# A minibinder interface on a DUF86 domain-containing protein

The binder covers a largely helical surface of its target, a DUF86 domain-containing protein from the Bacteroidota/Chlorobiota group. Phenylalanines and aliphatic side chains lie there among glutamates and asparagines.

Target sequence: MPGNDIVLHKFQIIHESILIILDRFKVVKNPDDFMLTPDGVMRLDSIAIRLQSIGESIKKIYKYRPELLKNYNEINWQEIIKFRDFISHNYEIINPEVVFNTCKNELPVLKTTIEKIIKENF

Starting design, a 74-residue minibinder: SLLFLIPFAQQIAYDFLKEKLGPGKTNKELRKAFRGSPELRKQAYKVMKKYLGDDFNEEIFQQFLKALYALDNQ

In silico complex, binder last:
Amino acid sequence: MPGNDIVLHKFQIIHESILIILDRFKVVKNPDDFMLTPDGVMRLDSIAIRLQSIGESIKKIYKYRPELLKNYNEINWQEIIKFRDFISHNYEIINPEVVFNTCKNELPVLKTTIEKIIKENF
Amino acid sequence: SLLFLIPFAQQIAYDFLKEKLGPGKTNKELRKAFRGSPELRKQAYKVMKKYLGDDFNEEIFQQFLKALYALDNQ
């Protein structure tokens, strides 16, 4: 069983990944911006890979400490894990409109929740 | 909380629609066909229920439709 230091490190990696994503997302005004230029496409790919990595890290934490995550029900942790598994299992790429909506509407809440978890438990 | 259900439903919908209508369709074309076909919406609901489970219901499906069609008004 990974100890508290390892679990804390996983949360810290998730948090840093969210910060990088949100920084890169700052210049994206609508979903079409991802596809208009080569830089947009590269930005989309960078964000999408990091979103999948966040999902994988959440899956590992949920497997190891499900009771910790269940205390923070503003996030549907199992749906994030199902989403990651759906993309991985079905060989689907994340649609640019889905990436946009996730970054705009979901990640800020996840960021705040991850910060709260770190502060309150570690 | 129901966070991440809408983006996940959107991804399922686009993958379903590409399978039904062909991979060469744009997202706008897929949304137009989806809006015009109650049968595609009924089939999509069943696929979404399979993946999203007990947290998914008709009210969430209607929120997903609203979010999906809002993309046409940008």
């Amino acid at each position: 069983m990974p100890g508290n230091d390892i679990v804390l490190h996983k949360f810290q990696i998730i948090h840093e990944s969210i910060l990088i994503i949100l920084d890169r997302f700052k210049v994206v005004k609508n979903p079409d911006d991802f596809m208009l230029t080569p830089d947009g496409v590269m930005r989309l790919d960078s964000i999408a890979i990091r979103l999948q990595s966040i999902g994988e890290s959440i899956k590992k934490i949920y497997k190891y400490r499900p009771e910790l995550l269940k205390n923070y029900n503003e996030i549907n942790w199992q749906e994030i894990i199902k989403f990651r598994d759906f993309i991985s299992h079905n060989y689907e790429i994340i649609n640019p409109e889905v990436v946009f909506n996730t970054c705009k509407n979901e990640l800020p809440v996840l960021k705040t929740t991850i910060e709260k978890i770190i502060k309150e438990n570690f | 909380s129901l966070l991440f259900l809408i983006p996940f439903a959107q991804q399922i919908a686009y993958d379903f629609l590409k399978e039904k209508l062909g991979p060469g369709k744009t997202n706008k074309e897929l949304r137009k066909a989806f809006r015009g076909s109650p049968e595609l919406r009924k089939q999509a609901y069943k696929v979404m229920k399979k993946y999203l489970g007990d947290d998914f219901n008709e009210e969430i499906f209607q929120q997903f439709l609203k979010a999906l069609y809002a993309l046409d008004n940008q």

All structures here, and all verdicts on whether binding rises, falls or holds, are computed rather than measured. Each mutant is made from the best design so far, called the incumbent, and compared with it.

## The N-terminal loop and helix 1

The first mutant changes binder Ser1 to Tyr and Tyr14 to Gln. Ser1 hydrogen-bonds to the backbone of target Glu74, while Tyr14, in helix 1, lies against target Asn95 and Glu97 and hydrogen-bonds to the latter. Against the target, this form is predicted to perform worse than the starting design, which stays. Tyr1 only grazes the target. Gln14 hydrogen-bonds to Asn95 and Glu97 but no longer rests against Glu97, so lost packing at either site may be responsible.

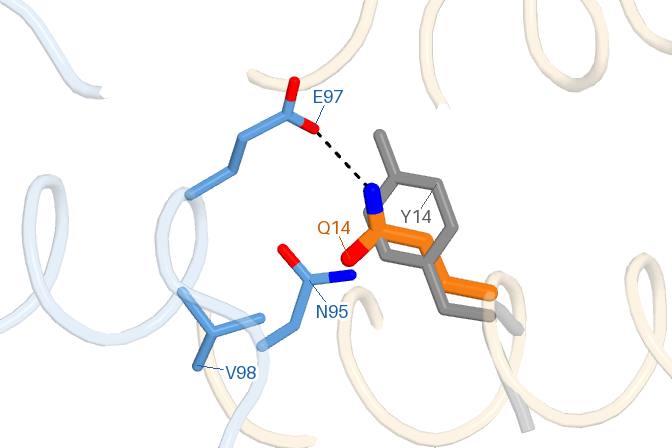
Tyr14 to Gln beside target Asn95, Glu97 and Val98, with the old side chain gray, the new one orange and target residues blue. Throughout, dashed lines are the polar contacts of just the one model drawn; the discussion ignores those that don't recur across predictions.

Leu5 to Ala and Asp15 to Val both fall in helix 1. Leu5 touches target Glu79, and Asp15 sits against target Phe86 and Glu92. The pair improves predicted affinity, and the mutant becomes the incumbent. Ala5 has no stable contact, while Val15 keeps both neighbors. Valine plausibly relieves repulsion from Glu92 and better suits the Phe86 ring, though its effect is not isolated.

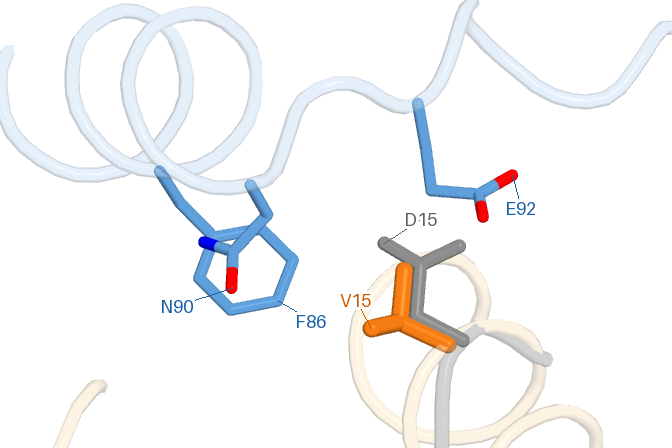
Asp15 to Val, with target Phe86, Asn90 and Glu92.

Pro7 to Met, in helix 1, comes with Tyr51 to Phe, in helix 3. Pro7 contacts target Phe83 and Glu106, and Tyr51 meets target Phe86. In silico, affinity declines sharply relative to the incumbent. Phe51 keeps its contact. Met7 leaves Phe83 and reaches target Val98, Asn101 and Thr102, while binder Ser1 and Leu3 lose contacts. The longer side chain may unsettle the N-terminal loop.

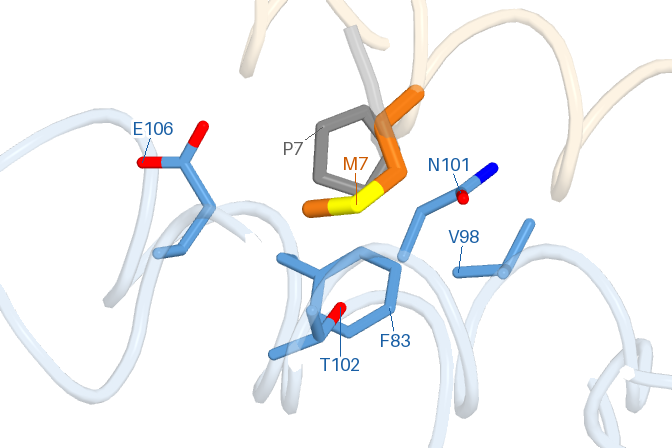
Pro7 to Met, with target Phe83, Val98, Asn101, Thr102 and Glu106.

The next mutant combines Leu2 to Tyr with Lys18 to Asn. Leu2, in the loop, has no lasting target contact, and Lys18, in helix 1, just brushes target Glu92. This form is predicted to perform worse than the incumbent. Tyr2 gains packing and a hydrogen bond with target Glu79, Asn18 has no partner, and binder Tyr14 slips off target Val98. These contacts do not clearly explain the decline.

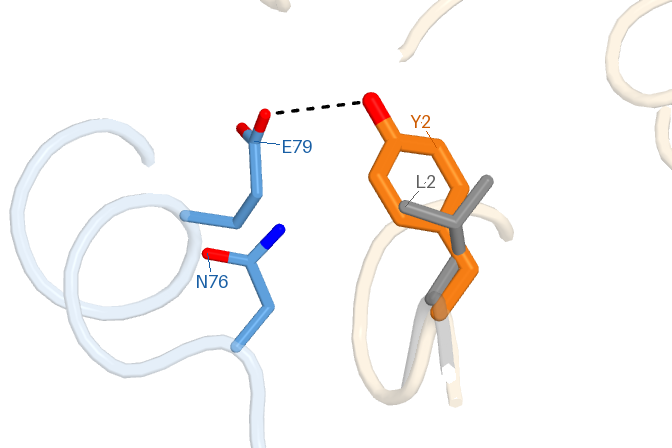
Leu2 to Tyr, near target Asn76 and Glu79.

Phe8 to Lys is paired with Leu71 to Phe. Phe8, in helix 1, nestles against target Lys82, Phe83 and Phe86, while Leu71, in helix 4, touches target Glu97. The combination greatly weakens predicted affinity. The binder cannot be placed reliably, so its new contacts are unknown. Trading a ring for a positive charge beside two phenylalanines and a lysine is a likely cause, although Phe71 may contribute.

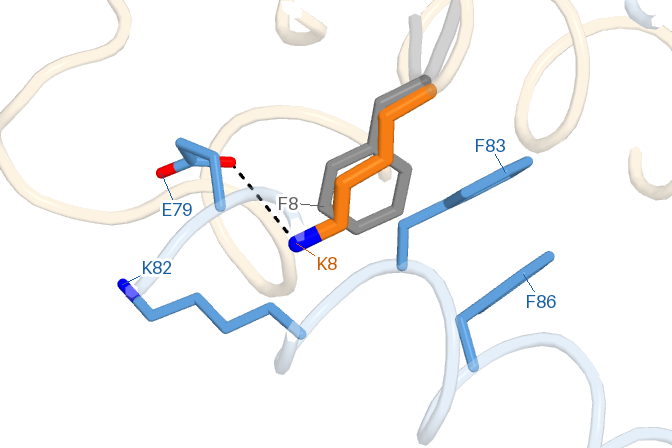
Phe8 to Lys, with target Glu79, Lys82, Phe83 and Phe86.

Gln10 to Met and Glu19 to Lys both alter helix 1. Gln10 hydrogen-bonds to target Asn101, and Glu19 has no regular partner. Computed affinity improves over the incumbent, and both replacements are carried forward. Met10 lies across target Glu97, Val98 and Asn101, while Lys19 skims target Asn90. Broader nonpolar contact may outweigh the lost hydrogen bond, and the charge reversal may also suit this acidic surface.

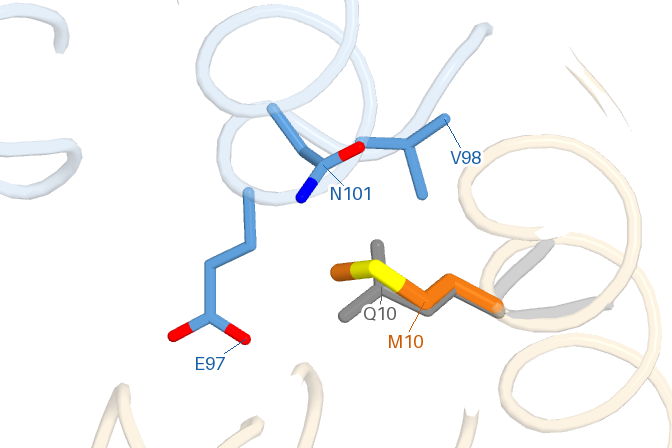
Gln10 to Met, with target Glu97, Val98 and Asn101.

## Around the binder's N-terminus

Leu3 to His is made together with Ile6 to Glu. Leu3 rests on target Glu106 and Val109, and Ile6, early in helix 1, lightly touches target Asn101 and Glu106. Against the target, this form is expected to perform worse than the incumbent. His3 keeps both contacts and hydrogen-bonds to Glu106, but Glu6 finds no partner and binder Tyr14 loses hold of target Glu97. An added negative charge near Glu106 may be the cost.

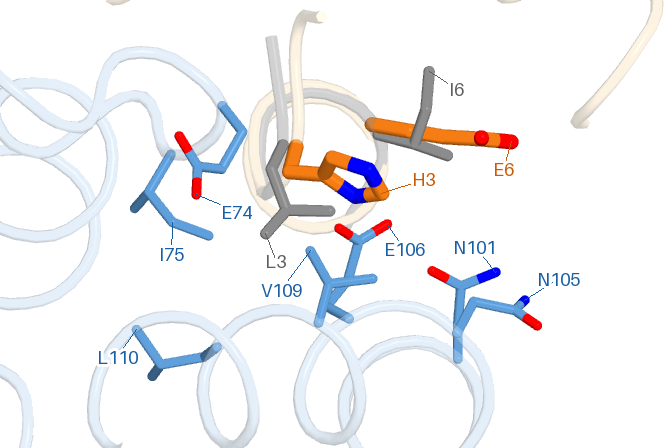
Leu3 to His and Ile6 to Glu, with target residues including Asn101, Glu106 and Val109.

Leu2 to Asp is tested alone, at a loop position that now grazes target Asn76 and Glu79. The replacement leaves predicted affinity about as it is, and the incumbent stays. Asp2 makes no stable contact, which suggests that the leucine contributes little at this stage.

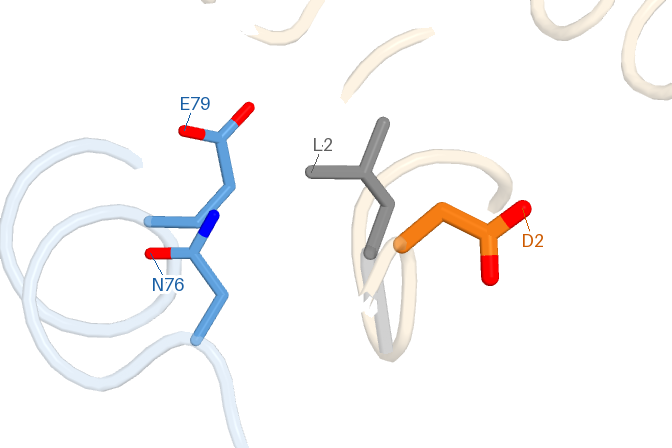
Leu2 to Asp, near target Asn76 and Glu79.

Phe4 to Arg accompanies Gln74 to Asn. Phe4 sits among target Ile80, Phe83, Thr102, Glu106 and Leu110, its backbone hydrogen-bonded to Glu106. Binder Gln74, at the C-terminus, only skims target Lys29, Asn30 and Pro31. In silico, affinity falls far below the incumbent's. The binder shifts, with Arg4 moving to target Ile75 and the backbone of target Glu74, and Asn74 left free. The largely nonpolar pocket probably cannot accommodate a charged side chain.

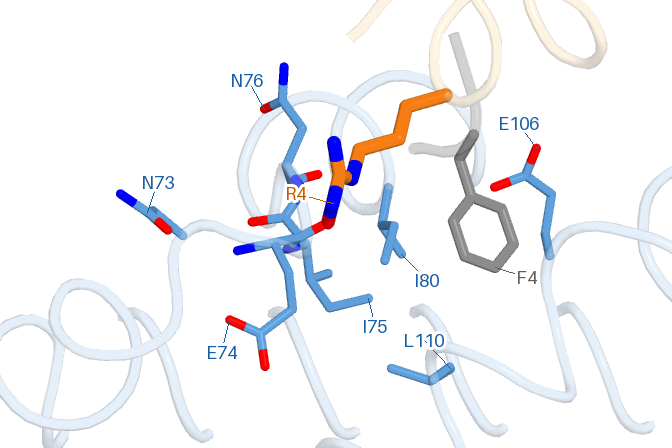
Phe4 to Arg, with target residues including Glu74, Ile75, Ile80, Glu106 and Leu110.

## The target surface from Phe83 to Val98

Tyr14 to Lys is combined with Lys19 to Arg. Tyr14 covers target Asn95, Glu97 and Val98 and hydrogen-bonds to Glu97, while Lys19 is in faint contact with target Asn90. This form is predicted to perform far worse than the incumbent. Lys14 forms a salt bridge with Glu97 and Arg19 hydrogen-bonds to Asn90, but neither Lys14 nor binder Met10 covers Val98. The new polar links apparently cannot replace the ring's packing.

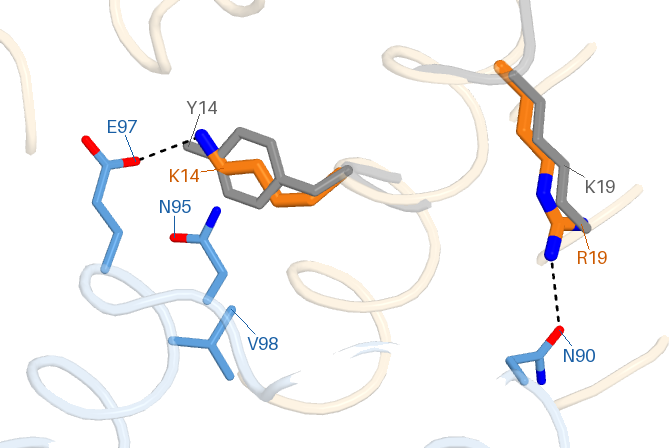
Tyr14 to Lys and Lys19 to Arg, with target Asn90, Asn95, Glu97 and Val98.

Phe8 to Val comes with Asp55 to Glu. Phe8 contacts target Lys82, Phe83 and Phe86, and Asp55, in a binder loop, just reaches target Asn76. The pair severely weakens modelled affinity. Val8 retains only Phe83, while Glu55 hydrogen-bonds to Asn76 but approaches the like charge of target Glu79. Valine seems too small to span the aromatic patch, and repulsion may add to the loss.

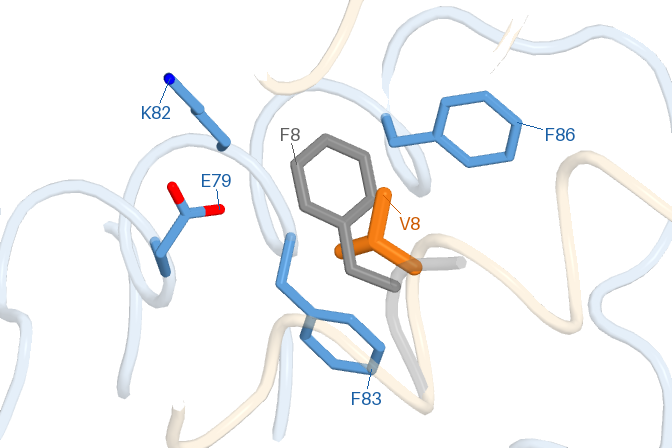
Phe8 to Val, with target Glu79, Lys82, Phe83 and Phe86.

Asn27 to Asp changes a helix 2 residue that hydrogen-bonds to target Asn95 and leans on target Glu97. Computed affinity declines relative to the incumbent. Asp27 keeps both contacts and has nearly the same shape, so its negative charge beside Glu97 is the likely reason.

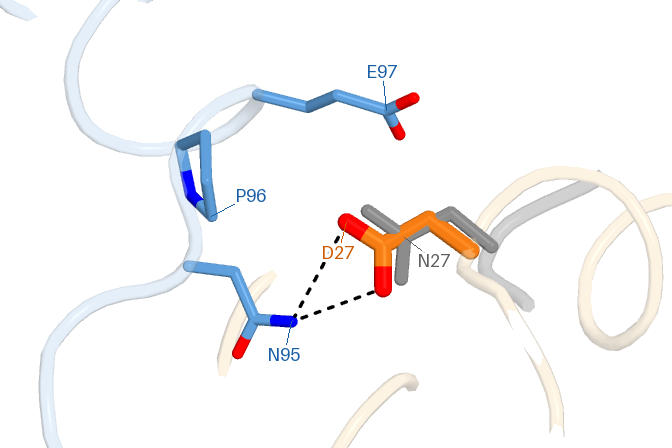
Asn27 to Asp, with target Asn95, Pro96 and Glu97.

Gln11 to Glu is paired with Arg31 to Asp. Gln11, in helix 1, lies among target Phe83, Phe86, Ile94 and Val98 and hydrogen-bonds to the target backbone at Ile93 and Asn95. Arg31, in helix 2, forms a salt bridge with target Glu97. Against the target, this form is expected to perform far worse than the incumbent. Glu11 stays in place but loses the Ile93 bond, and Asp31 faces a like charge. Both charge burial and repulsion from Glu97 probably count against it.

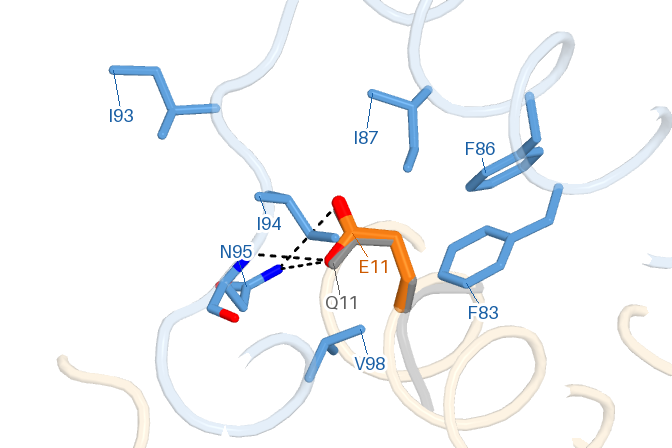
Gln11 to Glu, with target residues including Phe83, Phe86, Ile93, Ile94, Asn95 and Val98.

Tyr14 to Asp, on its own, replaces the ring that lies over target Asn95, Glu97 and Val98. It greatly weakens predicted affinity. Asp14 touches and hydrogen-bonds to Asn95 only. All three mutants at this position lose packing against Glu97, which points to the value of the ring, and an acid near that glutamate may be a further penalty.

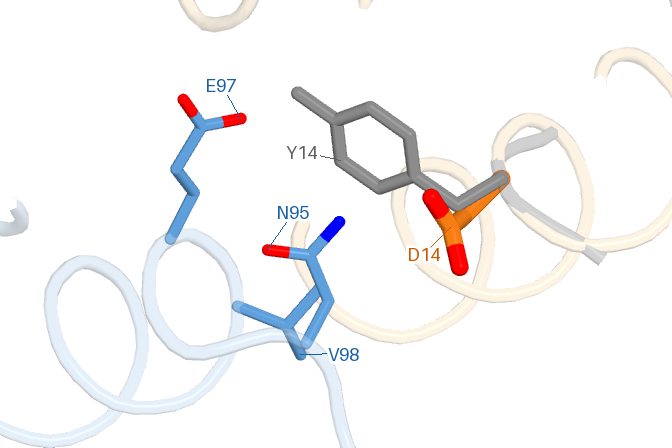
Tyr14 to Asp, with target Asn95, Glu97 and Val98.

## The target surface around Phe83, Phe86 and Glu106

Pro7 to Ala alters the helix 1 residue that meets target Phe83 and Glu106. In silico, affinity drops below the incumbent's. Ala7 keeps Phe83 and gains a backbone hydrogen bond to Glu106, but no longer rests against that glutamate. Proline's compact, rigid ring may fit better or steady the start of the helix.

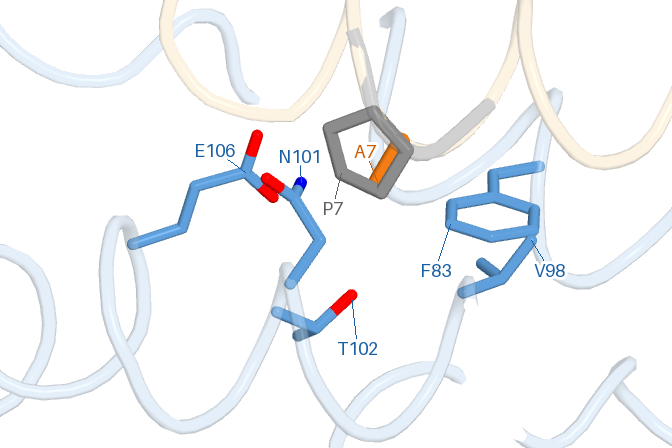
Pro7 to Ala, with target Phe83, Val98, Asn101, Thr102 and Glu106.

Leu2 to Ile is made along with Ile12 to Ala. Leu2 brushes target Asn76 and Glu79, and Ile12, in helix 1, touches target Phe86. This form is predicted to perform on a par with the incumbent, which is kept. Ile2 has no lasting contact, and Ala12 still reaches Phe86, so bulk at binder position 12 appears dispensable.

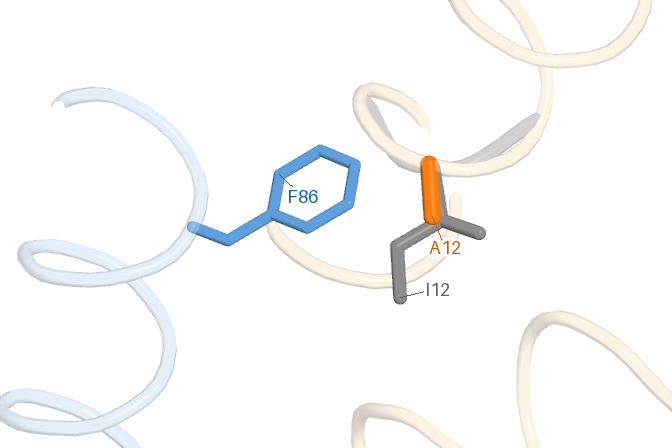
Ile12 to Ala, beside target Phe86.

Leu3 to Arg replaces the loop residue resting on target Glu106 and Val109. It improves predicted affinity, and this mutant becomes the incumbent. Arg3 lies along target Ile75 and Val109, hydrogen-bonds to the backbone of target Asn105 and forms a salt bridge with Glu106. Its long stem seems to preserve the nonpolar contact while its tip adds a complementary charge, which the shorter, mostly neutral histidine would not supply.

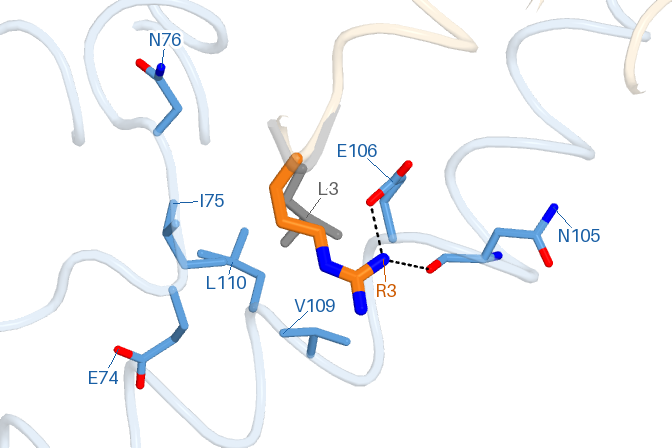
Leu3 to Arg, with target residues including Ile75, Asn105, Glu106 and Val109.

Pro7 to Phe is combined with Gln74 to Phe. Pro7 now contacts target Phe83, Asn101, Thr102 and Glu106, while binder Gln74 grazes target Asn30, Pro31 and Phe100. Computed affinity declines steeply relative to the incumbent. Phe7 keeps only Asn101 and Glu106, Phe74 finds no partner, and binder Leu2 comes away from the target. As with methionine, the side chain at position 7 is probably too large for the space.

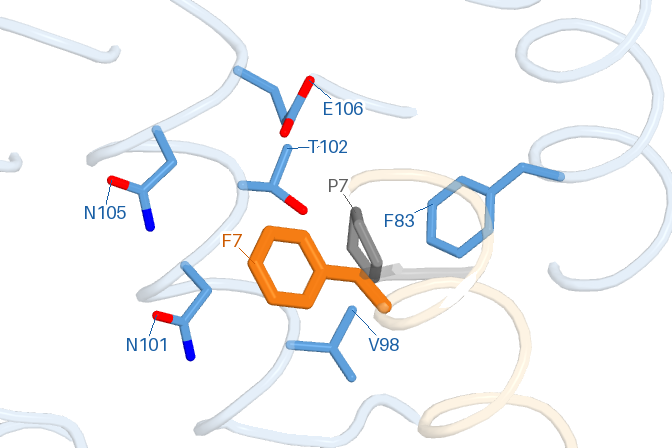
Pro7 to Phe, with target residues including Phe83, Asn101, Thr102 and Glu106.

Phe4 to Gln comes with Leu71 to Lys. Phe4 fills the pocket lined by target Ile80, Phe83 and Leu110, and Leu71 touches target Glu97. Against the target, this form is predicted to perform far worse than the incumbent. Gln4 moves out to hydrogen-bond with the backbone of target Asn76, and the binder shifts, despite a salt bridge from Lys71 to Glu97. The arginine mutant also shifts, suggesting that Phe4 anchors the binder.

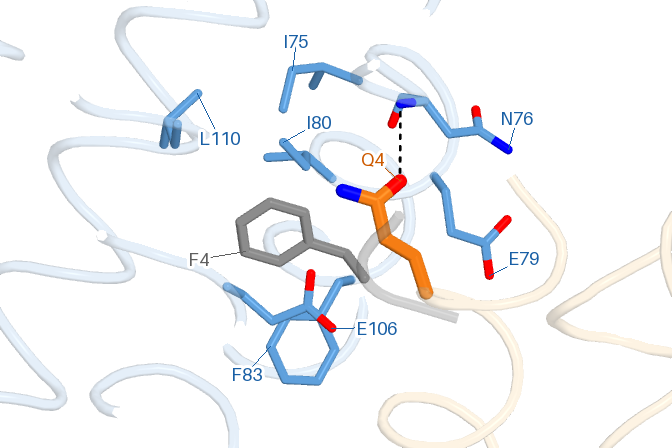
Phe4 to Gln, with target residues including Asn76, Ile80, Phe83 and Leu110.

## The whole interface

The best design overall carries Leu3 to Arg, Leu5 to Ala, Gln10 to Met, Asp15 to Val and Glu19 to Lys. It is predicted to bind far better than the start, and its interface is modelled with confidence.

Final sequence: SLRFAIPFAMQIAYVFLKKKLGPGKTNKELRKAFRGSPELRKQAYKVMKKYLGDDFNEEIFQQFLKALYALDNQ

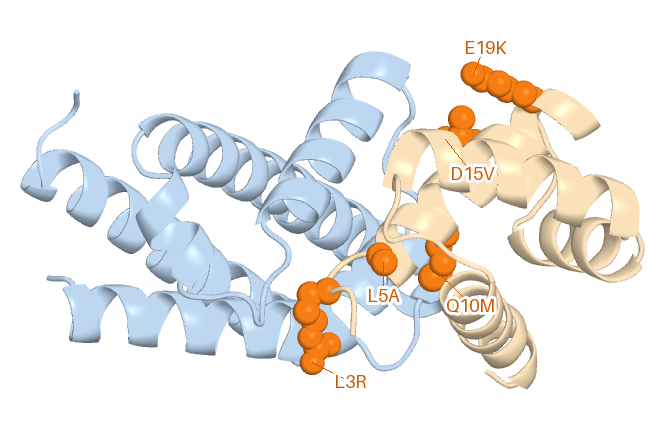
The final complex, with the target pale blue, the binder pale orange and side chains that differ from the start as orange spheres.

The predictions favor aromatic side chains at three binder positions: Phe4 in the pocket by target Ile80 and Leu110, Phe8 against target Phe83 and Phe86, and Tyr14 over target Asn95 and Glu97. Between them, they prefer a compact proline at 7 and a neutral glutamine at 11 that bonds to the target backbone. Nonpolar residues at 10 and 15 also appear to help. The evidence for positions 4, 8, 10, 11 and 15 comes only from paired replacements.

Around this core, the predictions favor side chains that suit the target's glutamates: binder Arg3 at Glu106, and binder Arg31 and neutral Asn27 at Glu97. Positions 2 and 12 tolerate some change. The things to avoid are acids beside those glutamates, charges in nonpolar sites, bulk at position 7, and giving up a well-seated ring for a hydrogen bond or salt bridge.